The target is an IclR family transcriptional regulator from Bradyrhizobium, and the sequence used here may cover just one of its domains. The site consists of an exposed beta strand, the loops around it and the start of a nearby helix.

Target sequence: NQVPELALARPRPSRLLIAANPSLQRASAEIGDTLFLTVRTGNDTLCVDRRIGVYPIQVLSIEIGARRPLGVSSAGVAILAAMPAQDARKIVTANEKRFEAYQTDVAAVISHVTTARRRGYNMREIGLVQGTKSISTWIKTPDGQPAAAITVSAVRTRLGPRREQEVAEILLREARIIEQAIRG

Starting minibinder, 65 residues: GETFIIDATLKQLEELHYRLVDKNIWMYIHESSPSEDGKENIFRVTIVLEKDAELFIETYEEVRQ

Here is the predicted structure of the unmutated complex.
Amino acid sequence: NQVPELALARPRPSRLLIAANPSLQRASAEIGDTLFLTVRTGNDTLCVDRRIGVYPIQVLSIEIGARRPLGVSSAGVAILAAMPAQDARKIVTANEKRFEAYQTDVAAVISHVTTARRRGYNMREIGLVQGTKSISTWIKTPDGQPAAAITVSAVRTRLGPRREQEVAEILLREARIIEQAIRG
Amino acid sequence: GETFIIDATLKQLEELHYRLVDKNIWMYIHESSPSEDGKENIFRVTIVLEKDAELFIETYEEVRQ
Repeated sequence: NQVPELALARPRPSRLLIAANPSLQRASAEIGDTLFLTVRTGNDTLCVDRRIGVYPIQVLSIEIGARRPLGVSSAGVAILAAMPAQDARKIVTANEKRFEAYQTDVAAVISHVTTARRRGYNMREIGLVQGTKSISTWIKTPDGQPAAAITVSAVRTRLGPRREQEVAEILLREARIIEQAIRG
Repeated sequence: GETFIIDATLKQLEELHYRLVDKNIWMYIHESSPSEDGKENIFRVTIVLEKDAELFIETYEEVRQ
């Protein structure tokens, strides 16, 4: 059972956090920009870890413990992309009234999910902070559920097309390692 | 250490980094808004330094002009 006093920020380690730690260390060192580890909780994302990189300008758009509706962040789009399309549409529809606060809508979210599904990762040129860019891919639990995402955020000019590809490849590599580490 | 909250464009942040490269300056972007003419993003940034707050203030005043 959970203790609800700090529902967004819990002190308990999880199998995901333990499994992800070496990957987050490697990716943070290789990339140099802010990394986020995000989990799905109901119709929301929850940020559970953040690694500040070595590049002197870092994007701290989301704090550990922050929740966002699935669909409004790069991480949430990646999670939606990894589930069956009908399941994703149900969640997006359930969150529809929450999208206005983030200047998006159902059509835009579905478009991003569709693109991310085909590509294997999500990239948003305009992130939660305008002028920044985020790249995310999903992490599945052994039962195949897309339970989490790993994300890099940086100022837009650091993530031109070539670097976007390099970062995406690193995130994809590490996501698969985390999935295997969860299995034990 | 010393902490400041400033509003700055990306060009200004890059110039601050360049001028203060040996002072262990860290810049944490939290949010943004458009400039008056809409051509740039103005970031709300926390600046963290180990020391040399007066040098930072002087440098920032020069950069923002």

None of these binders has been made or assayed, so every structure and every effect on binding is a prediction.

The binder's second strand pairs with the exposed strand, its Met27 and Ile29 making backbone hydrogen bonds to the target's Pro56, Gln58 and Leu60. Its first helix and third strand add side-chain contacts. Each round applies substitutions to the reference, meaning the best binder so far.

Round 1 combines L10A and E14P in the first helix, where Leu10 rests against target Val155 and Thr157 and Glu14 grazes target Ile57 and Thr157. The pair is predicted to be harmless, with no gain, so the reference stays. The binder shifts: Ala10 meets target Gln130, Pro14 meets target Thr157, and His17 hydrogen-bonds to target Tyr55. These gains may offset packing lost along the second strand.

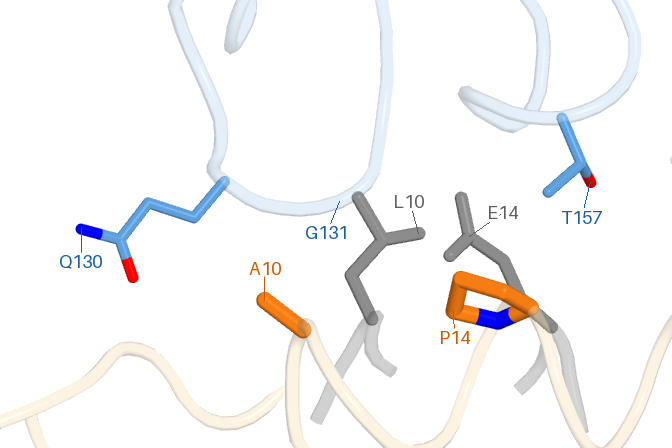
L10A and E14P near target Gln130, Gly131 and Thr157, with the old binder laid onto the new pose, old side chains in gray, new ones in orange and target residues in blue. Only one of the repeated predictions is pictured each time, with dashes for its possible hydrogen bonds; the text follows the consensus of the predictions, so the two can differ.

Round 2 tries E14D and Y28W. The binder's Glu14 is peripheral, while its Tyr28 lies across target Ile52, Gln58 and Leu60. The predicted effect is negative. Tryptophan reaches the same residues and aspartate still brushes target Ile57, so the contacts offer no clear explanation.

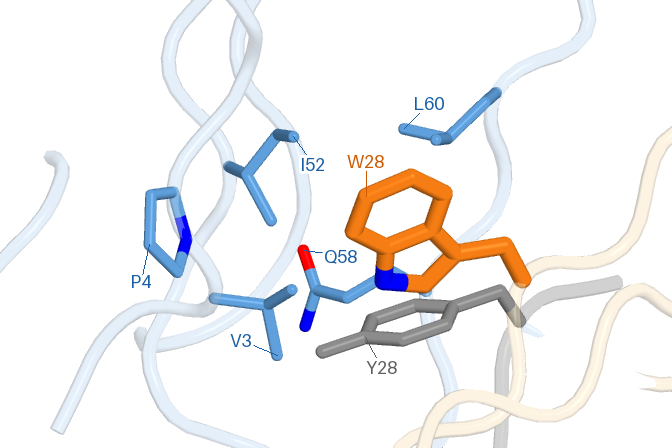
Y28W beside target Ile52, Gln58 and Leu60.

Round 3 brings I25V, at a loop residue skimming target Pro56, and S32P, at a serine hydrogen-bonded to the backbone of target Gln130. Together they are predicted to be harmful. Valine keeps the light contact, but proline loses the bond and only grazes target Gly127. Lacking both a hydroxyl and a backbone NH, proline is probably a poor fit here.

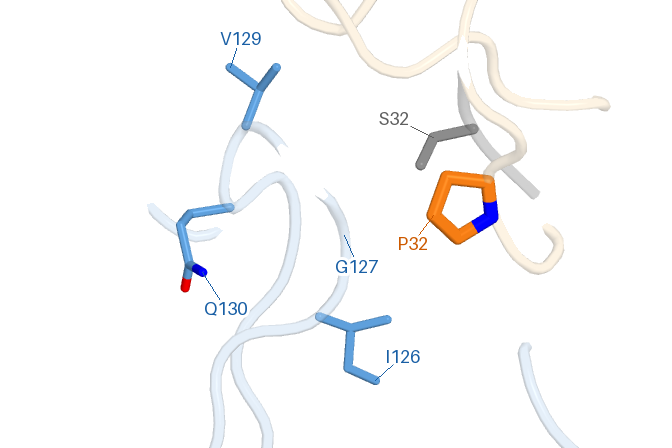
S32P near target Gly127, Val129 and Gln130.

In round 4, L10N replaces the leucine against target Val155 and Thr157, and I25L alters the residue near target Pro56. The predicted effect is strongly negative, and no reliable binding arrangement emerges. A polar amide may be costly against that largely nonpolar patch, though the loop substitution could contribute.

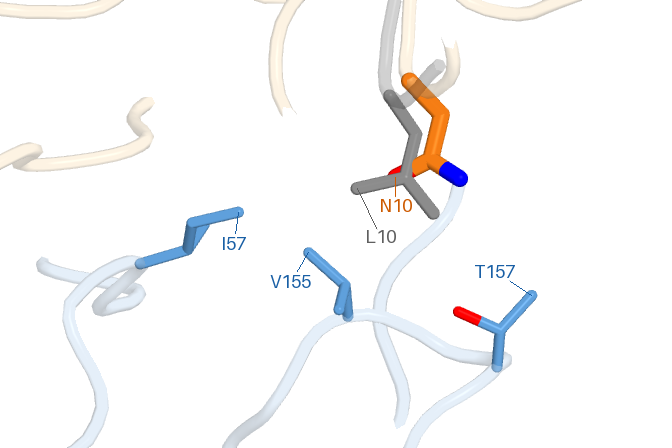
L10N with target Ile57, Val155 and Thr157, the variant laid onto the earlier pose.

Round 5 trims two binder glutamates with E14D and E31A. The first lightly touches target Ile57 and Thr157, the second target Val129. This is predicted to be harmless, and the reference is unchanged. Both replacements remain at the fringe, which likely explains the tolerance, while binder His30 picks up target Leu60.

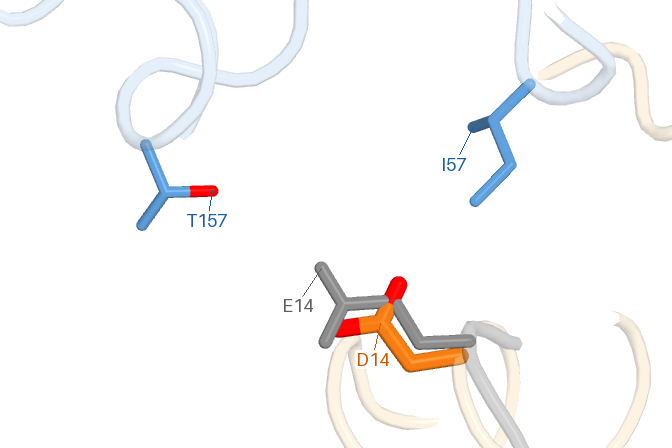
E14D beside target Ile57 and Thr157.

Round 6 pairs E14A, at that same fringe, with Y28K, at the ring covering target Ile52, Gln58 and Leu60. The predicted effect is negative. The binder sits differently, and neither new residue holds a lasting contact. A flexible, charged lysine is plausibly a weak stand-in for a broad aromatic face.

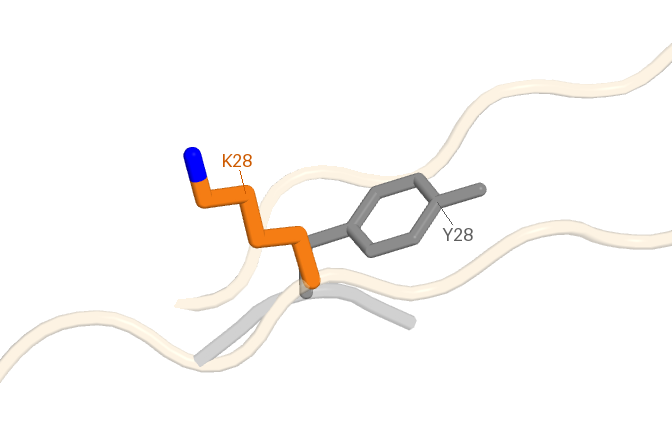
Y28K with the old binder laid onto the new pose and no target residue close enough to draw.

Round 7 makes L10M and M27W. Binder Leu10 leans on target Val155 and Thr157, and binder Met27 sits against target Ile57 while its backbone joins the strand pairing. The combination is predicted to be very harmful. The binder can no longer be placed with confidence, perhaps because a bulky indole crowds the paired strands, although neither substitution is tested alone.

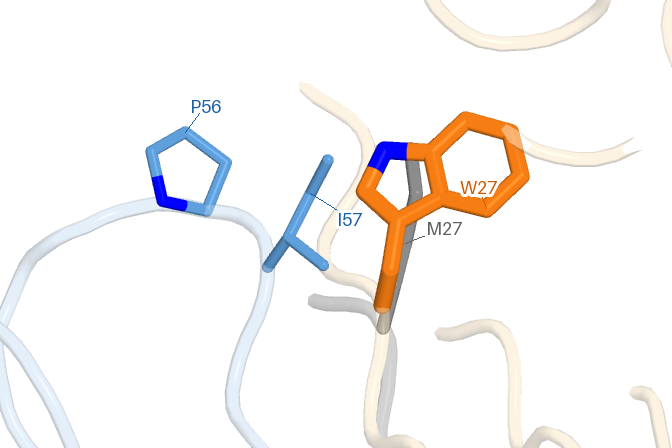
M27W next to target Pro56 and Ile57.

Round 8 introduces Y18D, at a helix position with no stable target contact, and W26H, at a loop tryptophan resting on target Val54. The predicted effect is positive, and both substitutions enter the reference. Binder Asp18 stays off the target, His26 just reaches target Pro56, and His30 gains target Leu60. The large ring appears dispensable, but these contacts do not establish which substitution helps.

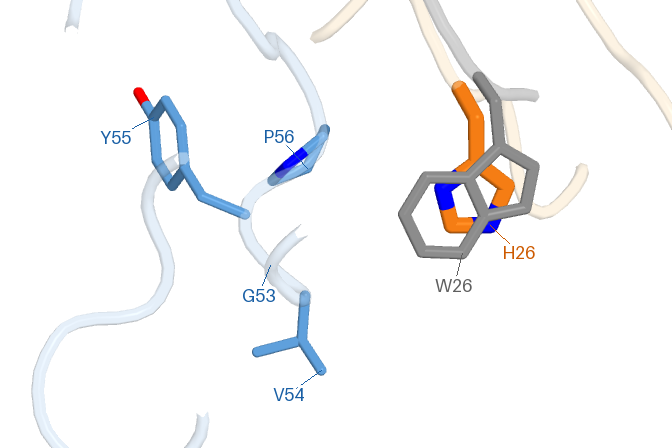
W26H beside target Val54, Tyr55 and Pro56.

Round 9 adds E14D and E54P to this new reference, in which neither glutamate steadily touches the target. They are predicted to be very harmful. The pose shifts, with Asp14 brushing target Ile57. Proline may disrupt the binder's second helix and disturb the interface indirectly.

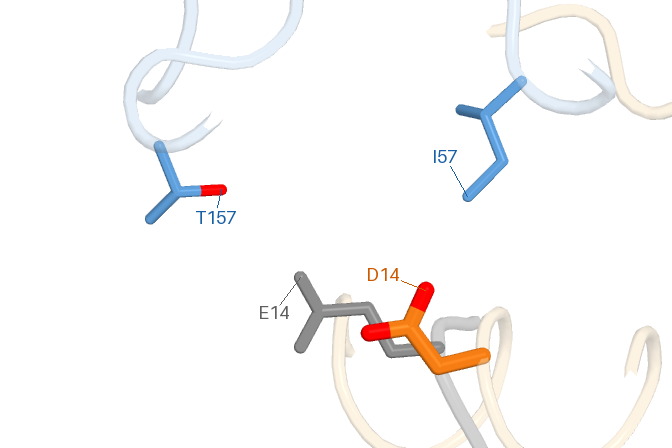
E14D near target Ile57 and Thr157.

Round 10 changes two aromatics through Y28N and F43Y. Binder Tyr28 covers target Ile52, Gln58 and Leu60, and binder Phe43 touches target Gly131. The predicted effect is negative. Asparagine retains only target Leu60. The new tyrosine meets target Val129 and hydrogen-bonds to the backbone of target Gln130, but binder Leu10 loses target Thr157. Lost packing may outweigh the added bond.

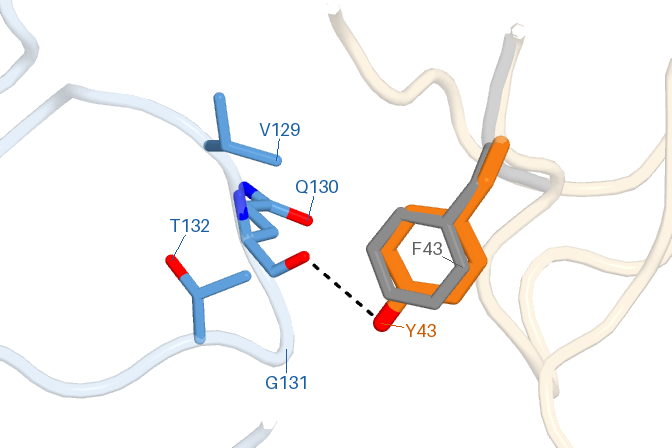
F43Y with target Val129, Gln130 and Gly131.

Round 11 couples F43Y, at the ring beside target Gly131, with E14D, at a residue lacking a steady partner. Here the predicted effect is strongly negative. No dependable pose remains, so there are no contacts to explain why two conservative substitutions cost so much.

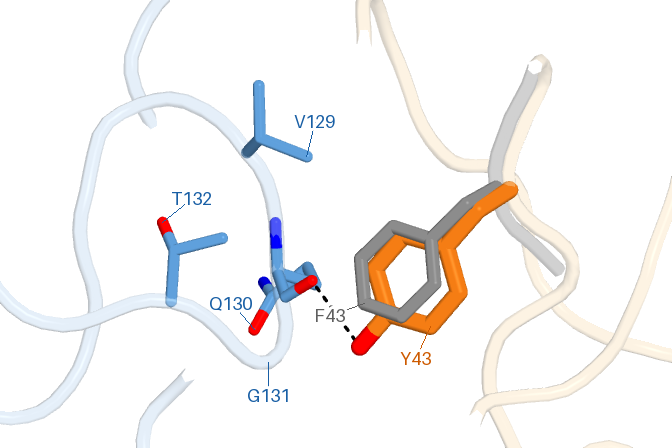
F43Y beside the target stretch from Val129 to Thr132.

Round 12 puts E14D, at the same unengaged glutamate, together with Y28Q, at the tyrosine spanning target Ile52, Gln58 and Leu60. The pair is predicted to be very harmful. Glutamine keeps only target Leu60, and aspartate skims target Ile57. Losing the ring's coverage is a likely cause, though aspartate may add to the penalty.

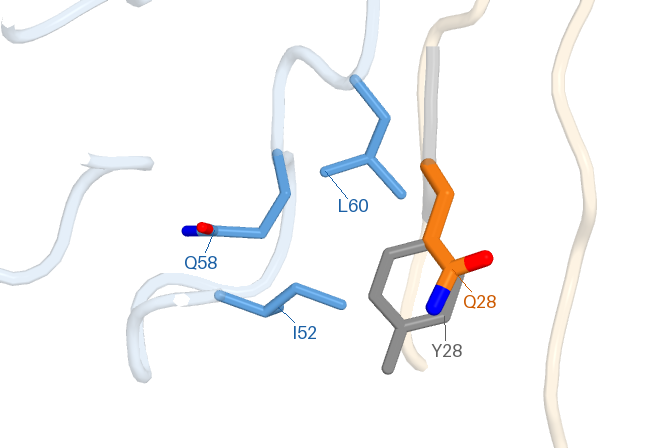
Y28Q with target Ile52, Gln58 and Leu60.

Round 13 tries I42V and F43Y in the third strand, where the isoleucine has no regular target contact and the phenylalanine meets target Gly131. The predicted effect is negative. Valine stays off the target, while tyrosine again engages target Val129 and Gln130 as binder Leu10 loses target Thr157. This recurring trade suggests that accommodating the hydroxyl costs packing elsewhere.

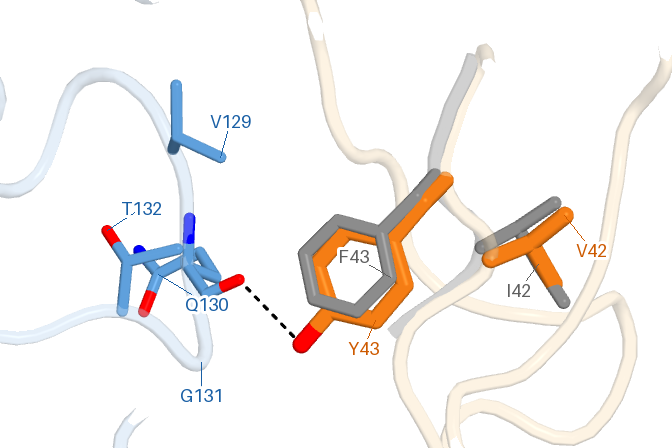
F43Y and I42V near target Val129, Gln130 and Gly131.

In round 14, L10K replaces the leucine on target Val155 and Thr157, and Y28N the tyrosine on target Ile52, Gln58 and Leu60. These are predicted to be very harmful. The binder adopts another pose in which neither residue stays in contact, probably because two separate packing surfaces turn polar at once.

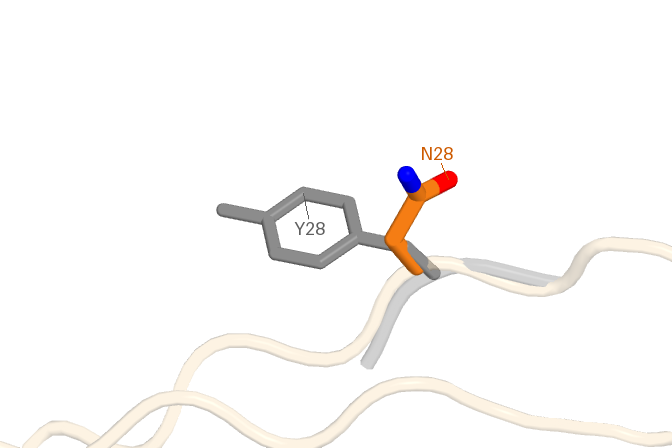
Y28N with the old binder laid onto the new pose and no target residue within drawing distance.

Round 15 applies M27T and I29Y to the residues that pair with the target strand and flank its Ile57. The predicted effect is strongly negative. The binder docks differently, and both positions lose their contacts. Although the hydrogen bonds come from the backbone, they seem to depend on side chains that fit around target Ile57.

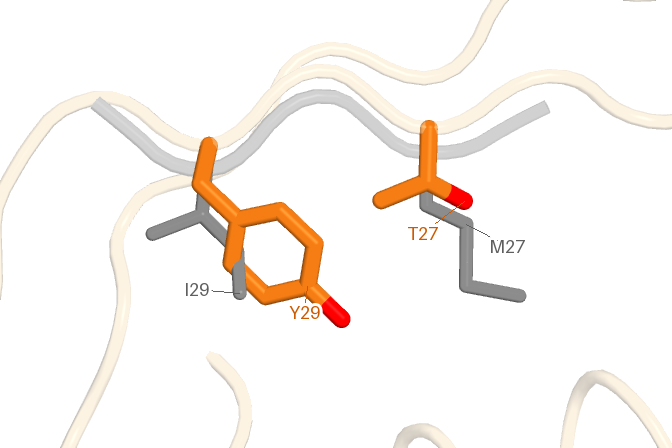
I29Y and M27T with the old binder laid onto the new pose and no target residue near enough to show.

Round 16 makes D7H and A8L in the first strand, where neither original residue steadily contacts the target. The predicted effect is strongly positive, and both join the reference. The new side chains also stay off the target, yet the binder shifts. Its Leu10 moves from target Val155 and Thr157 to Gln130, its Glu14 settles on target Thr157, and its His17 trades packing with target Pro56 for a hydrogen bond to target Tyr55. Altered packing within the binder may reseat the helix. Round 1 shows a similar rearrangement without a gain, however, so these contacts are at most part of the explanation.

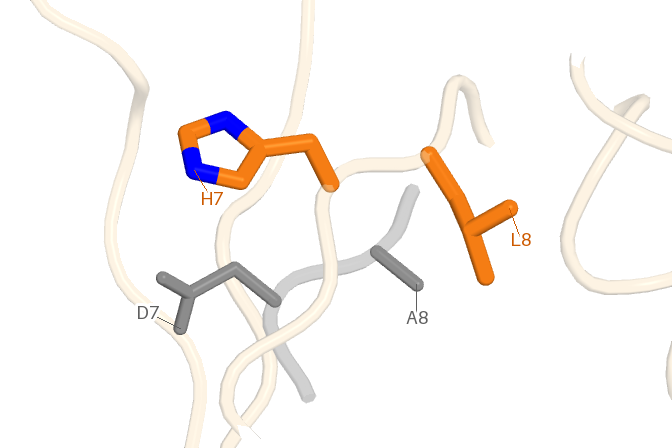
D7H and A8L with the old binder laid onto the new pose and no target residue close enough to draw.

Round 17 tests H17E and H26M. Binder His17 hydrogen-bonds to target Tyr55 and nestles against it and target Ile57 and Val155, while binder His26 now rests on target Pro56. The pair is predicted to be harmless, leaving the reference in place. Both replacements preserve those contacts, which likely explains the tolerance. Glutamate adds a hydrogen bond to target Thr157 and binder His30 contacts target Leu60, without a net predicted benefit.

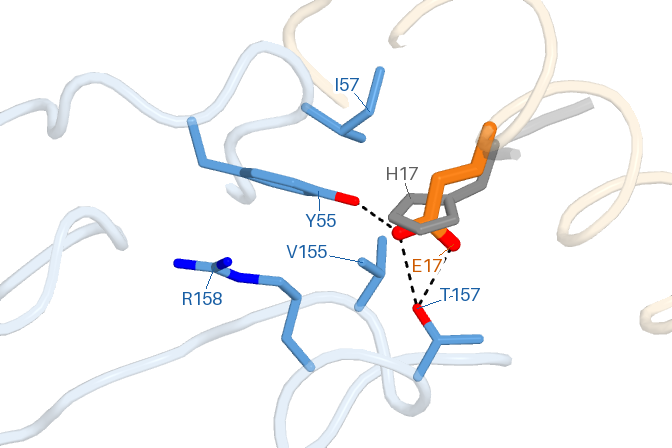
H17E among target Tyr55, Ile57, Val155 and Thr157.

Round 18 combines I29S and S32Y. Binder Ile29 pairs with the target strand and presses on its Ile57, while binder Ser32 touches target Val129 and bonds to the backbone of target Gln130. The predicted effect is strongly negative, with no trustworthy pose. Removing a central hydrophobic side chain, crowding the target loop with a large ring, or both could be responsible.

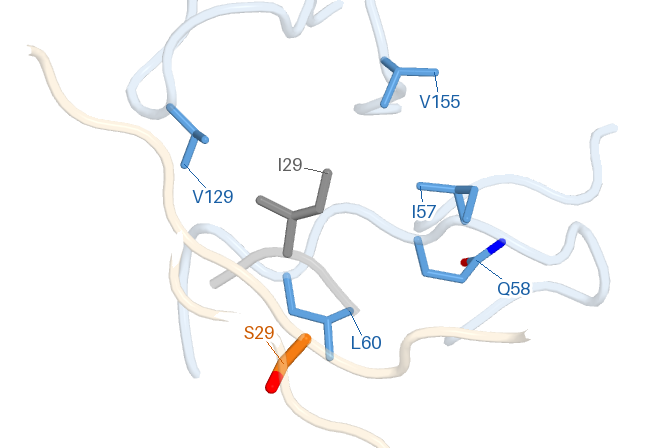
I29S with target Ile57, Gln58, Leu60, Val129 and Val155, the variant laid onto the earlier pose.

The best design is the round 16 reference, carrying D7H, A8L, Y18D and W26H. It is predicted to bind far better than the starting binder, and its interface is modelled with confidence.

Final sequence: GETFIIHLTLKQLEELHDRLVDKNIHMYIHESSPSEDGKENIFRVTIVLEKDAELFIETYEEVRQ

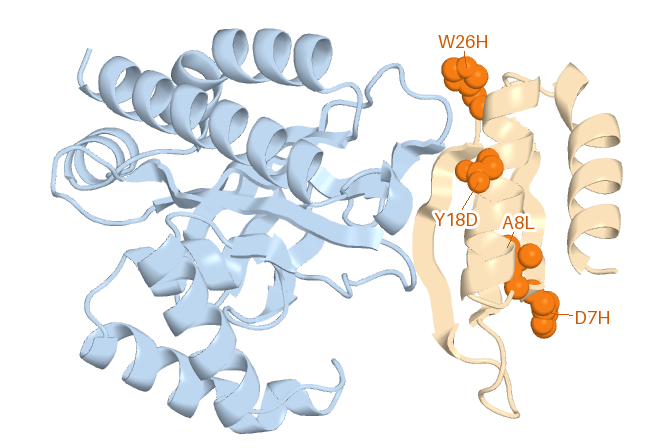
The final complex, with the target in pale blue, the binder in pale orange and the side chains that differ from the start as orange spheres.

For this target, the predictions favor a binder strand that pairs with target Pro56, Gln58 and Leu60. On that strand they favor medium-sized hydrophobic side chains, Met27 and Ile29, against target Ile57, and Tyr28 across target Ile52, Gln58 and Leu60. Beside target Val129 and Gln130, they prefer the binder's small, hydrogen-bonding Ser32 and nonpolar Phe43. In the binder's helix, Leu20 and Val21 cover the target stretch from Tyr55 to Ile57, and position 17 accepts histidine or glutamate as a partner for target Tyr55. Binder position 26 accepts histidine or methionine against target Pro56.

Because the substitutions come in pairs, lessons about single positions remain inferences. Still, the predictions argue against replacing binder residues 27 to 29, putting asparagine or lysine at 10, proline or tyrosine at 32, tyrosine at 43, or proline in the second helix. They favor keeping the strand pairing intact and retaining His7 and Leu8, which together bring the largest predicted gain without steadily touching the target.